# A minibinder on the edge of an Mss4-like protein

The starting design is a 63-residue minibinder with a helix and three strands, and it lays its first strand alongside a strand of its target, an Mss4-like protein from Dictyosteliaceae. All structures and outcomes here are computed predictions, untested by experiment.

Target sequence: MENDNNNQQPQEEEPQLIEREIEGVTVLPPPFIQDPITNETTIIQKEEAEPAKETRNEEGFLLKTIHCRLCDCKILTPKNAKLVEKQITLINKKQSNTAEDLKYMWFLPDMFQFENIAFTKDVNSTHKYLSCAECEQEVIGIHYIGSKENYVAHDRIIYK

Starting binder sequence: MEVLDPDSLGISKSKIRRIKRRLRRRADDDDYFYIIMIKYDDNTYLLFELTPDGEVYIFKYTR

Predicted complex (target, then binder):
């Protein structure tokens, strides 16, 4: 039995954004932005080839290391990331007012599996975009706040 | 949570300064505040948080 009532260790508590209290007066508002995807956003429908079979085992779990395609920073080593088909729209940071509908995602249930990752502000209290911690030049995925699920787009990374 | 000395974290001082500088530049941009998470070892993570007041804080999280 692994539970220990006298050991007040919280169970796998995720780090939370630290809002600094202004001394005894107010709590600062949470840092969020409006969704950059609007009715004026051009949504590009990408036809994606399935990732090469060497990227995953028979159960769909990642077998290669995922790196940033711009600066080669290590994002994720082979662990519990699983390839899934999930249609997700990701913004293009470098191309004004565009986004892409992408289908092949590496699902990661635990944000602590990332080696080097950056999170944006909360978008409409629903999600944060993910980017490479080193260069932050491209959105490579999404973190859903409510479910704590993470998805990294196959189309926006490289393997090693 | 505490503000940590970069030397005590075993990460290059130049890497820490680059991350802080990059995050501070974003504080001048009205659009974004970032959290950067870097895995130090299997149980230890470093979080860099740009706060609304424009400061960058470094937290060590051990699970």
């Amino acid at each position: 039995m692994e539970n220990d009532n006298n050991n007040q260790q919280p169970q796998e508590e995720e780090p939370q954004l630290i809002e600094r209290e202004i001394e005894g007066v107010t709590v600062l508002p949470p840092p969020f932005i409006q969704d950059p995807i609007t009715n004026e956003t051009t949504i590009i429908q990408k036809e994606e080839a399935e990732p090469a079979k060497e990227t995953r085992n028979e159960e769909g779990f990642l077998l290669k290391t995922i790196h940033c395609r711009l600066c080669d920073c290590k994002i994720l080593t082979p662990k519990n990331a699983k390839l899934v088909e999930k249609q997700i729209t990701l913004i293009n940071k470098k191309q004004s007012n565009t986004a892409e509908d992408l289908k092949y995602m590496w699902f990661l249930p635990d944000m602590f599996q990332f080696e080097n990752i950056a999170f944006t502000k909360d978008v409409n209290s629903t999600h944060k975009y993910l980017s490479c911690a080193e260069c932050e030049q491209e959105v490579i995925g999404i973190h859903y706040i409510g479910s704590k699920e993470n998805y990294v787009a196959h189309d926006r990374i490289i393997y090693k | 949570m505490e503000v940590l000395d970069p030397d005590s974290l075993g990460i290059s001082k130049s890497k820490i300064r680059r991350i802080k500088r990059r995050l501070r530049r974003r504080a001048d941009d009205d659009d974004y505040f970032y959290i950067i998470m870097i895995k130090y070892d299997d149980n230890t993570y470093l979080l860099f948080e740009l706060t609304p007041d424009g400061e960058v804080y470094i937290f060590k999280y051990t699970r």

Binder Phe33, Ile35, Met37 and Lys39 pair through backbone hydrogen bonds with target Lys121, Phe119, Ile117 and Glu115, respectively. Arginines on the binder's helix reach target Glu134 and Glu136, while binder Met37, Tyr45, Tyr61 and Arg63 gather around target Phe112. Every mutation is in the binder, and each mutant is compared with its parent, the best design up to that point.

## The pairing strand and its neighbors

Does Tyr34Ser improve binding to the target? No; predicted binding is about the same, and the parent stays. The tyrosine, on the first strand, hydrogen-bonds to target Lys93 and rests against Phe119 and Thr120. With serine the binder shifts, and this position touches target Lys121 and pairs with the backbone of Phe119. The new contacts may offset the lost ring.

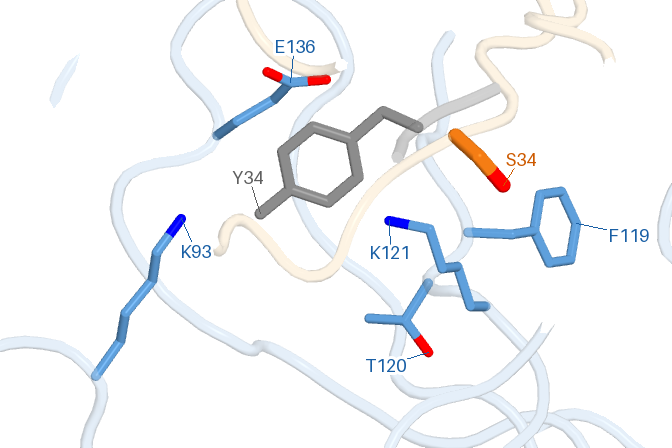
Tyr34Ser, with the old side chain in gray, the new one in orange, and target residues including Lys93, Phe119 and Lys121 in blue. Each close-up shows one of several predicted models, with close polar atoms joined by dashes; the text follows the consensus of the predictions, so the two can differ.

What is the binding outcome of Phe33Met/Ile38Gln/Glu49Ala? A predicted reduction. In the parent, Phe33 lies against target Pro31 and Lys121, Ile38 only grazes the target, and Glu49 makes no lasting contact. The mutant cannot be placed reliably, so its contacts offer no explanation.

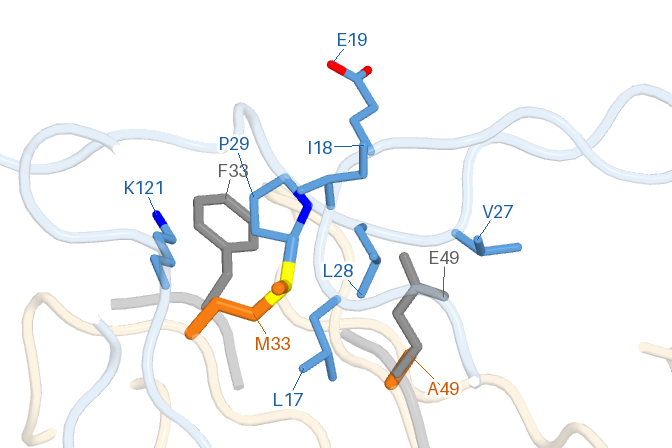
Phe33Met and Glu49Ala, with target residues including Ile18, Pro29 and Lys121.

Does Lys15Glu/Arg18Lys/Lys39Trp/Tyr61Ile improve or worsen binding? It is predicted to worsen it. Tryptophan cannot reproduce the salt bridge from binder Lys39 to target Glu115, and isoleucine removes the ring that meets target Pro15 and Phe112. Either loss could matter, as could the helix changes, but the mutant's position is uncertain.

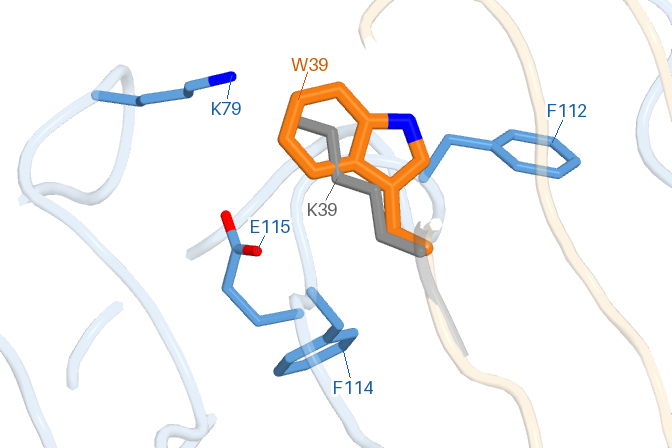
Lys39Trp laid onto the parent's pose, near target Lys79, Phe114 and Glu115.

Is Tyr34Leu/Leu47Trp/Glu49Met an improvement? No, a predicted regression. Leucine lacks the hydroxyl that binder Tyr34 offers target Lys93, while the other two mutations alter second-strand positions with no stable target contact. No dependable arrangement emerges, and the cause remains open.

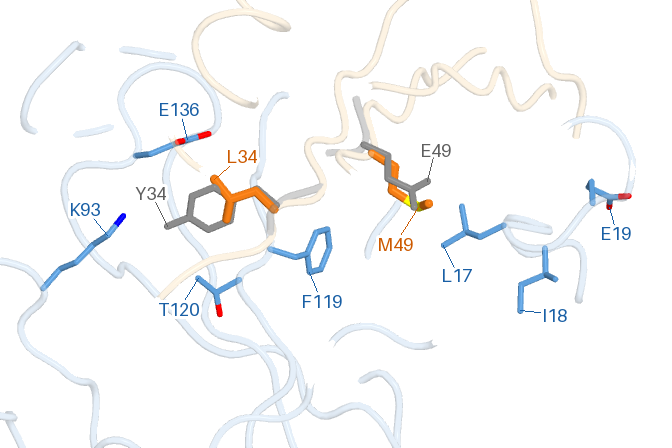
Tyr34Leu and Glu49Met, with target residues including Ile18, Lys93 and Phe119.

What does Arg26Lys/Phe33Gly/Tyr57Asp/Phe59Tyr do to binding? It brings a large predicted improvement, and this mutant becomes the parent. Binder position 33 gives up its contacts with target Pro31 and Lys121, and the glycine backbone instead hydrogen-bonds to target Lys128. Binder Lys26 keeps the salt bridge to target Glu136 without the arginine's closeness to positively charged target Lys93. The two third-strand positions make little contact before or after.

The binder also shifts, and its Asp31 gains a salt bridge to target Lys121. Removing the bulky ring may let the strand settle better, though no single mutation can take the credit.

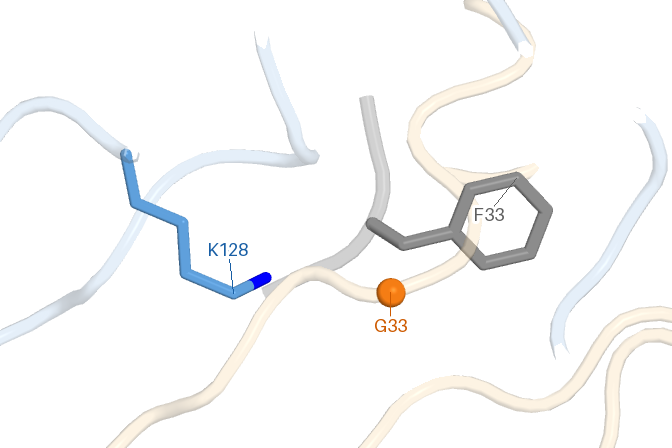
Phe33Gly beside target Lys128, with the old binder laid onto the new pose.

Is binding better or worse with Lys13Ile/Lys39Tyr/Pro52Tyr? Much worse, by prediction. Binder Lys13 and Pro52 have little or no contact, whereas Lys39 forms a salt bridge with target Glu115. Losing that charge to an aromatic residue is again a plausible cause, but the change is not isolated and the mutant has no reliable placement.

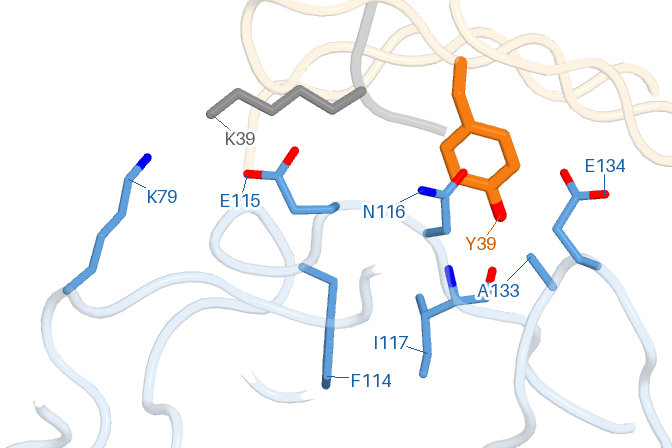
Lys39Tyr laid onto the parent's pose, near target Lys79, Glu115 and Asn116.

## The helix, the first strand and the amino terminus

Does Arg22Tyr/Asp30Gln/Ile38Pro improve on the parent? No, it is a large predicted regression. Binder Arg22 hydrogen-bonds to the backbone of target Ala133 and Glu134, and binder Asp30 touches target Phe32. Tyrosine may break the helix's attachment, and proline, lacking a backbone NH, may distort the pairing strand. Both are inferences, since the mutant's pose is unresolved.

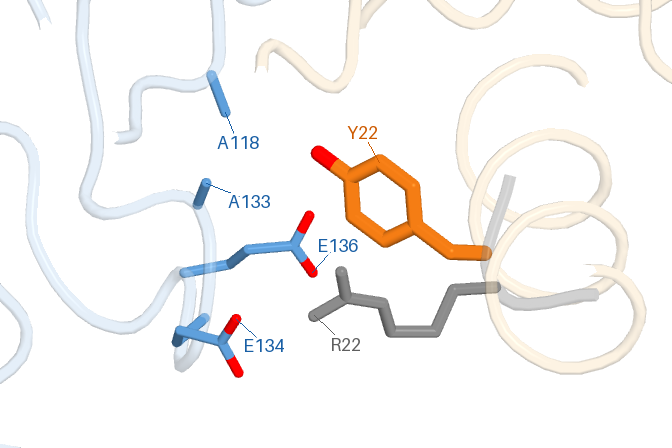
Arg22Tyr laid onto the parent's pose, near target Ala133, Glu134 and Glu136.

What is the outcome of Arg17Tyr/Lys20Glu/Ile36Gly? A large reduction in predicted binding. Neither helix position holds the target before or after, and binder Ile36 only brushes it, around target Ile117 and Ala118. Yet the binder moves, losing the salt bridge to target Lys121 and the hydrogen bond to Lys128. Glycine in mid-strand may loosen the binder's own fold, though the direct contacts explain little.

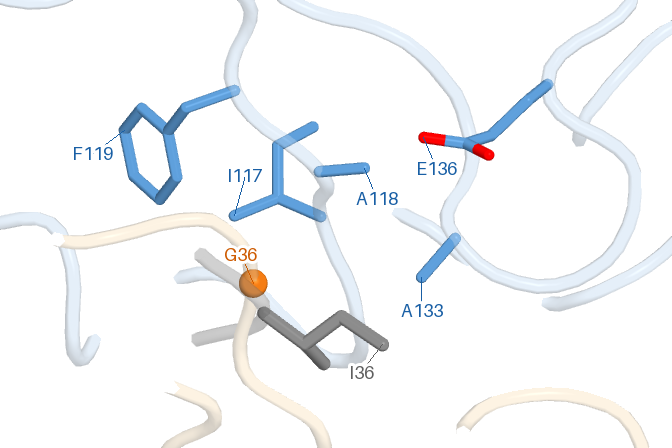
Ile36Gly, with target Ile117, Ala118, Phe119, Ala133 and Glu136.

Does Leu4Val help or hurt? Neither; it looks neutral in the prediction and is not kept. This loop position trades a glancing contact with target Leu17 for one with Glu19 as the pose shifts. So peripheral a side chain probably has little to lose by shrinking.

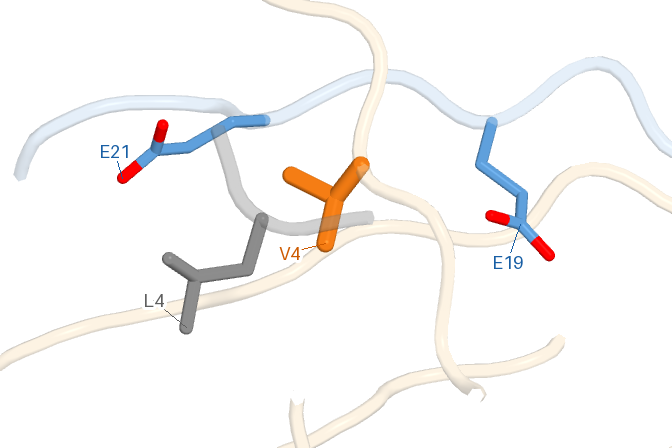
Leu4Val near target Glu19 and Glu21, with the old binder laid onto the new pose.

Does Lys26Arg/Tyr34Asp/Leu47Ile/Tyr59Phe represent an improvement? No, predicted binding falls. Binder Asp34 gains a salt bridge to target Lys128, and binder Ile47 touches target Pro15. However, positions 26 and 34 both let go of target Glu136 in the shifted pose, and binder Gly33 loses its hydrogen bond. The new charge pair apparently cannot repay those losses.

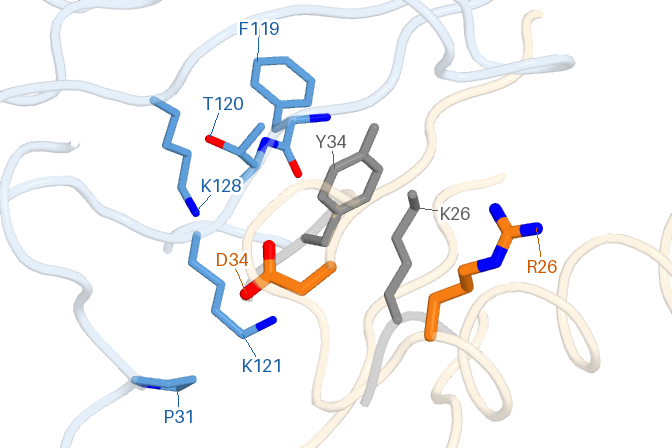
Tyr34Asp and Lys26Arg near target Phe119, Lys121 and Lys128, with the old binder laid onto the new pose.

What happens to binding with Tyr34Phe? It is predicted to weaken. The ring still lies against target Ala118, Thr120 and Glu136, but the hydrogen bond to Glu136 disappears with the hydroxyl. That suggests the hydroxyl is useful in this parent. The neutral serine mutation came in a different pose, where the tyrosine bonded to target Lys93 instead.

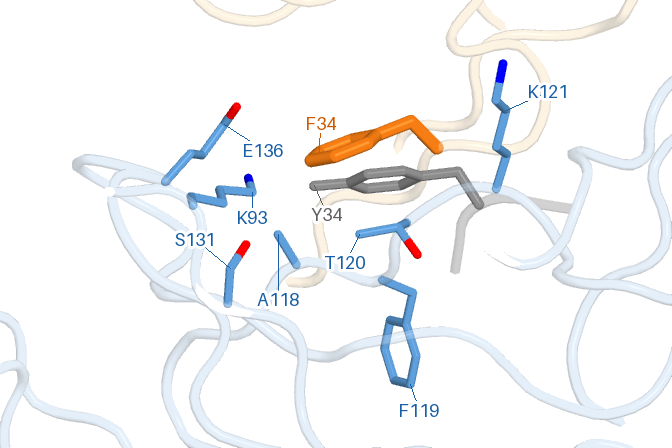
Tyr34Phe, with target residues including Ala118, Thr120 and Glu136.

## Around target Phe112

Does Arg63Gly improve or worsen binding? It worsens predicted binding greatly. The binder's terminal arginine forms a salt bridge with target Asp110 and leans on Phe112, and glycine does neither. The salt bridge from binder Asp31 to target Lys121 also goes, so the cost may extend beyond the local loss of charge and packing.

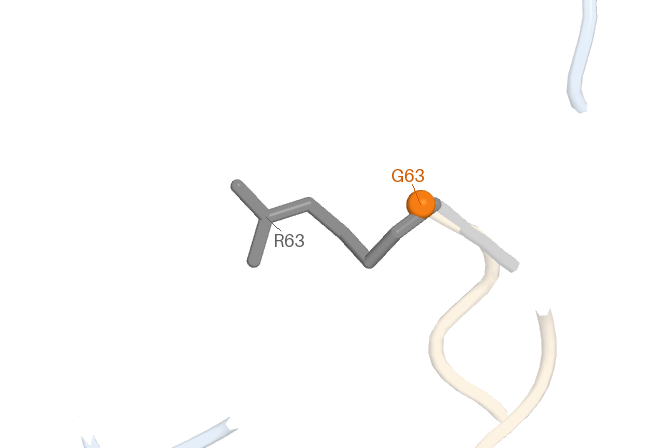
Arg63Gly, with the old binder laid onto the new pose and no target residue near enough to draw.

Is Met1Arg/Tyr34Gln/Ile35His/Met37Phe an improvement? No, it is expected to bind less well. Binder positions 35 and 37 keep their backbone pairing, but Phe37 packs only against target Met111 and Phe112, where methionine also reached Phe114 and Ile117. Binder Gln34 loses target Glu136, and binder Arg1 loses target Glu19. Flexible methionine may fit this hydrophobic patch better than a rigid ring, although the effects cannot be separated.

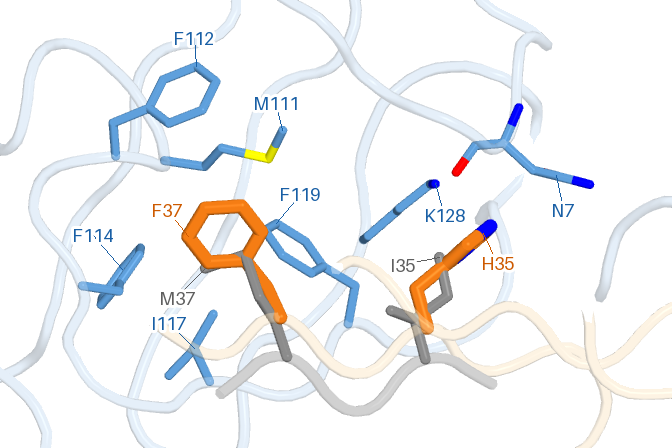
Met37Phe and Ile35His, with target Met111, Phe112, Phe114, Ile117 and Phe119.

What is the binding outcome of Tyr61Asn? A large predicted reduction. Both side chains touch target Phe112 from the third strand, so contacts alone do not account for the drop. The binder does shift, and short, polar asparagine may cover the target's ring less well than tyrosine.

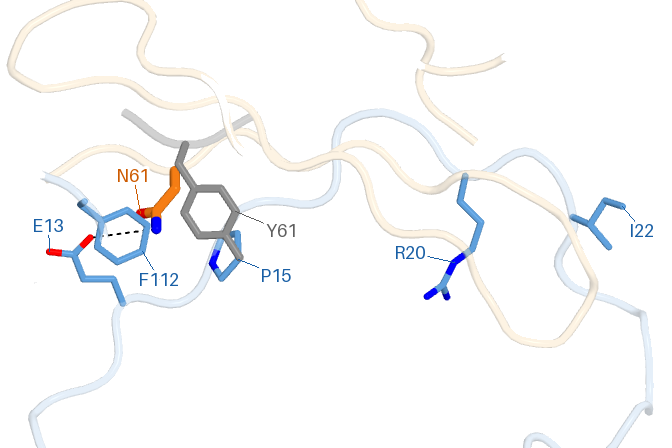
Tyr61Asn, with target residues including Pro15 and Phe112.

Does Tyr45His strengthen or weaken binding? It strengthens predicted binding, and the mutation is carried forward. On the second strand, histidine stays against target Phe112 but hydrogen-bonds to the backbone of target Phe114, where tyrosine bonded to that of Phe112. Binder Lys39 also gains a backbone hydrogen bond to target Asn116. The smaller ring may suit this target loop by preserving packing while placing its polar atoms differently.

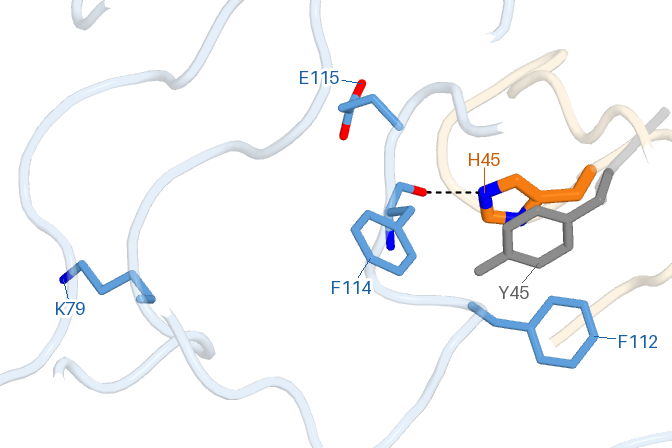
Tyr45His, with target Lys79, Phe112, Phe114 and Glu115.

## The third strand and the target's amino-terminal stretch

Does Tyr59Leu improve binding? No; it is predicted to be neither better nor worse, so tyrosine stays. In the current parent, the ring lies along target Pro15, Gln16 and Leu17, while leucine makes no lasting contact. Those contacts may contribute little, or the shifted pose may compensate.

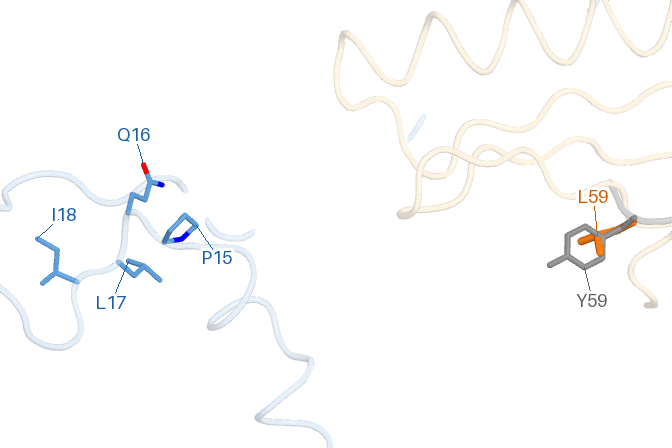
Tyr59Leu, with target Pro15, Gln16, Leu17 and Ile18.

What comes of Asp31Glu/Ile58Val/Tyr61Arg? A predicted improvement, and all three mutations are kept. Binder Glu31 settles against target Lys121, which the shorter aspartate only grazes in this parent. Binder Val58 gives up isoleucine's packing and backbone bonds with target Ile18 and Glu19. Binder Arg61 stays on target Phe112 while dropping the tyrosine's contacts with target Glu12, Glu14 and Pro15. Arginine's long chain and flat, charged tip may cover an aromatic ring as asparagine cannot, but its share of the gain is unknown.

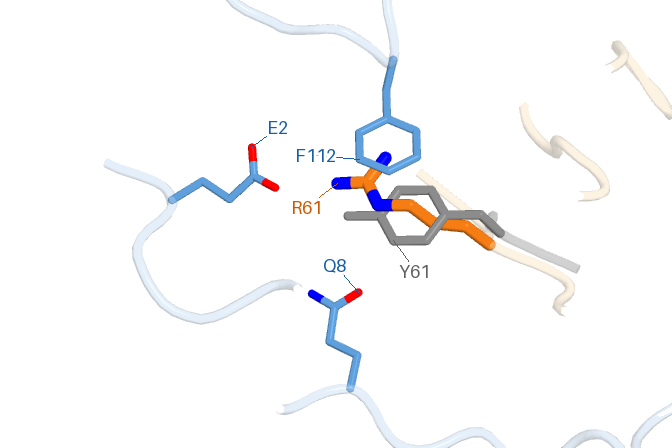
Tyr61Arg with target Glu2, Gln8 and Phe112, the old binder laid onto the new pose.

## The whole interface

The best design is this last mutant, which is predicted to bind far better than the start. It carries Arg26Lys/Asp31Glu/Phe33Gly/Tyr45His/Tyr57Asp/Ile58Val/Phe59Tyr/Tyr61Arg, and its interface is modelled with confidence.

Final binder sequence: MEVLDPDSLGISKSKIRRIKRRLRRKADDDEYGYIIMIKYDDNTHLLFELTPDGEVDVYKRTR

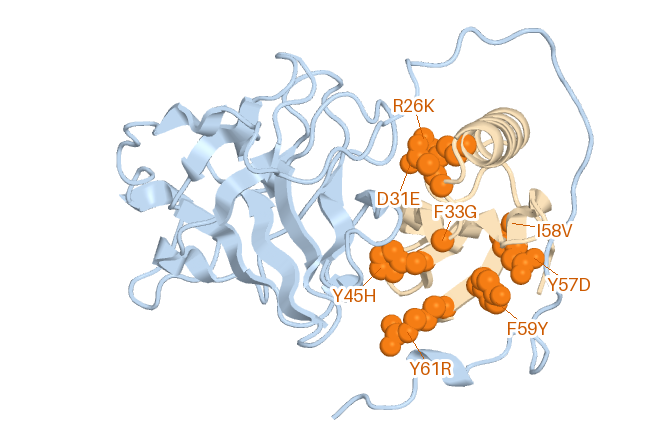
The final complex, with the target in pale blue, the binder in pale orange, and side chains that differ from the start as orange spheres.

What does this target want from a binder? The predictions favor an intact strand, with binder Ile35, Met37 and Lys39 paired to target Phe119, Ile117 and Glu115. Along it they favor tyrosine at 34, a flexible hydrophobic side chain at 37 and a positive charge at 39, the last two judged only from combined mutations. Binder Gly33 and Glu31, each introduced in an improved combination, meet target Lys128 and Lys121. On the helix, positive Lys15, Arg22 and Lys26 complement target Glu134 and Glu136.

Around target Phe112, the favored arrangement has histidine at binder position 45 and a large side chain, tyrosine or arginine, at 61, alongside Met37 and Leu47. Arginine is strongly preferred to glycine at 63, although its earlier contacts are absent from the final complex. Contacts with the target's amino-terminal stretch appear more dispensable.

The predictions argue against asparagine at binder position 61 and phenylalanine at 34. Less directly, they warn against aromatic residues at 39, and against glycine at 36 or proline at 38 within the pairing strand.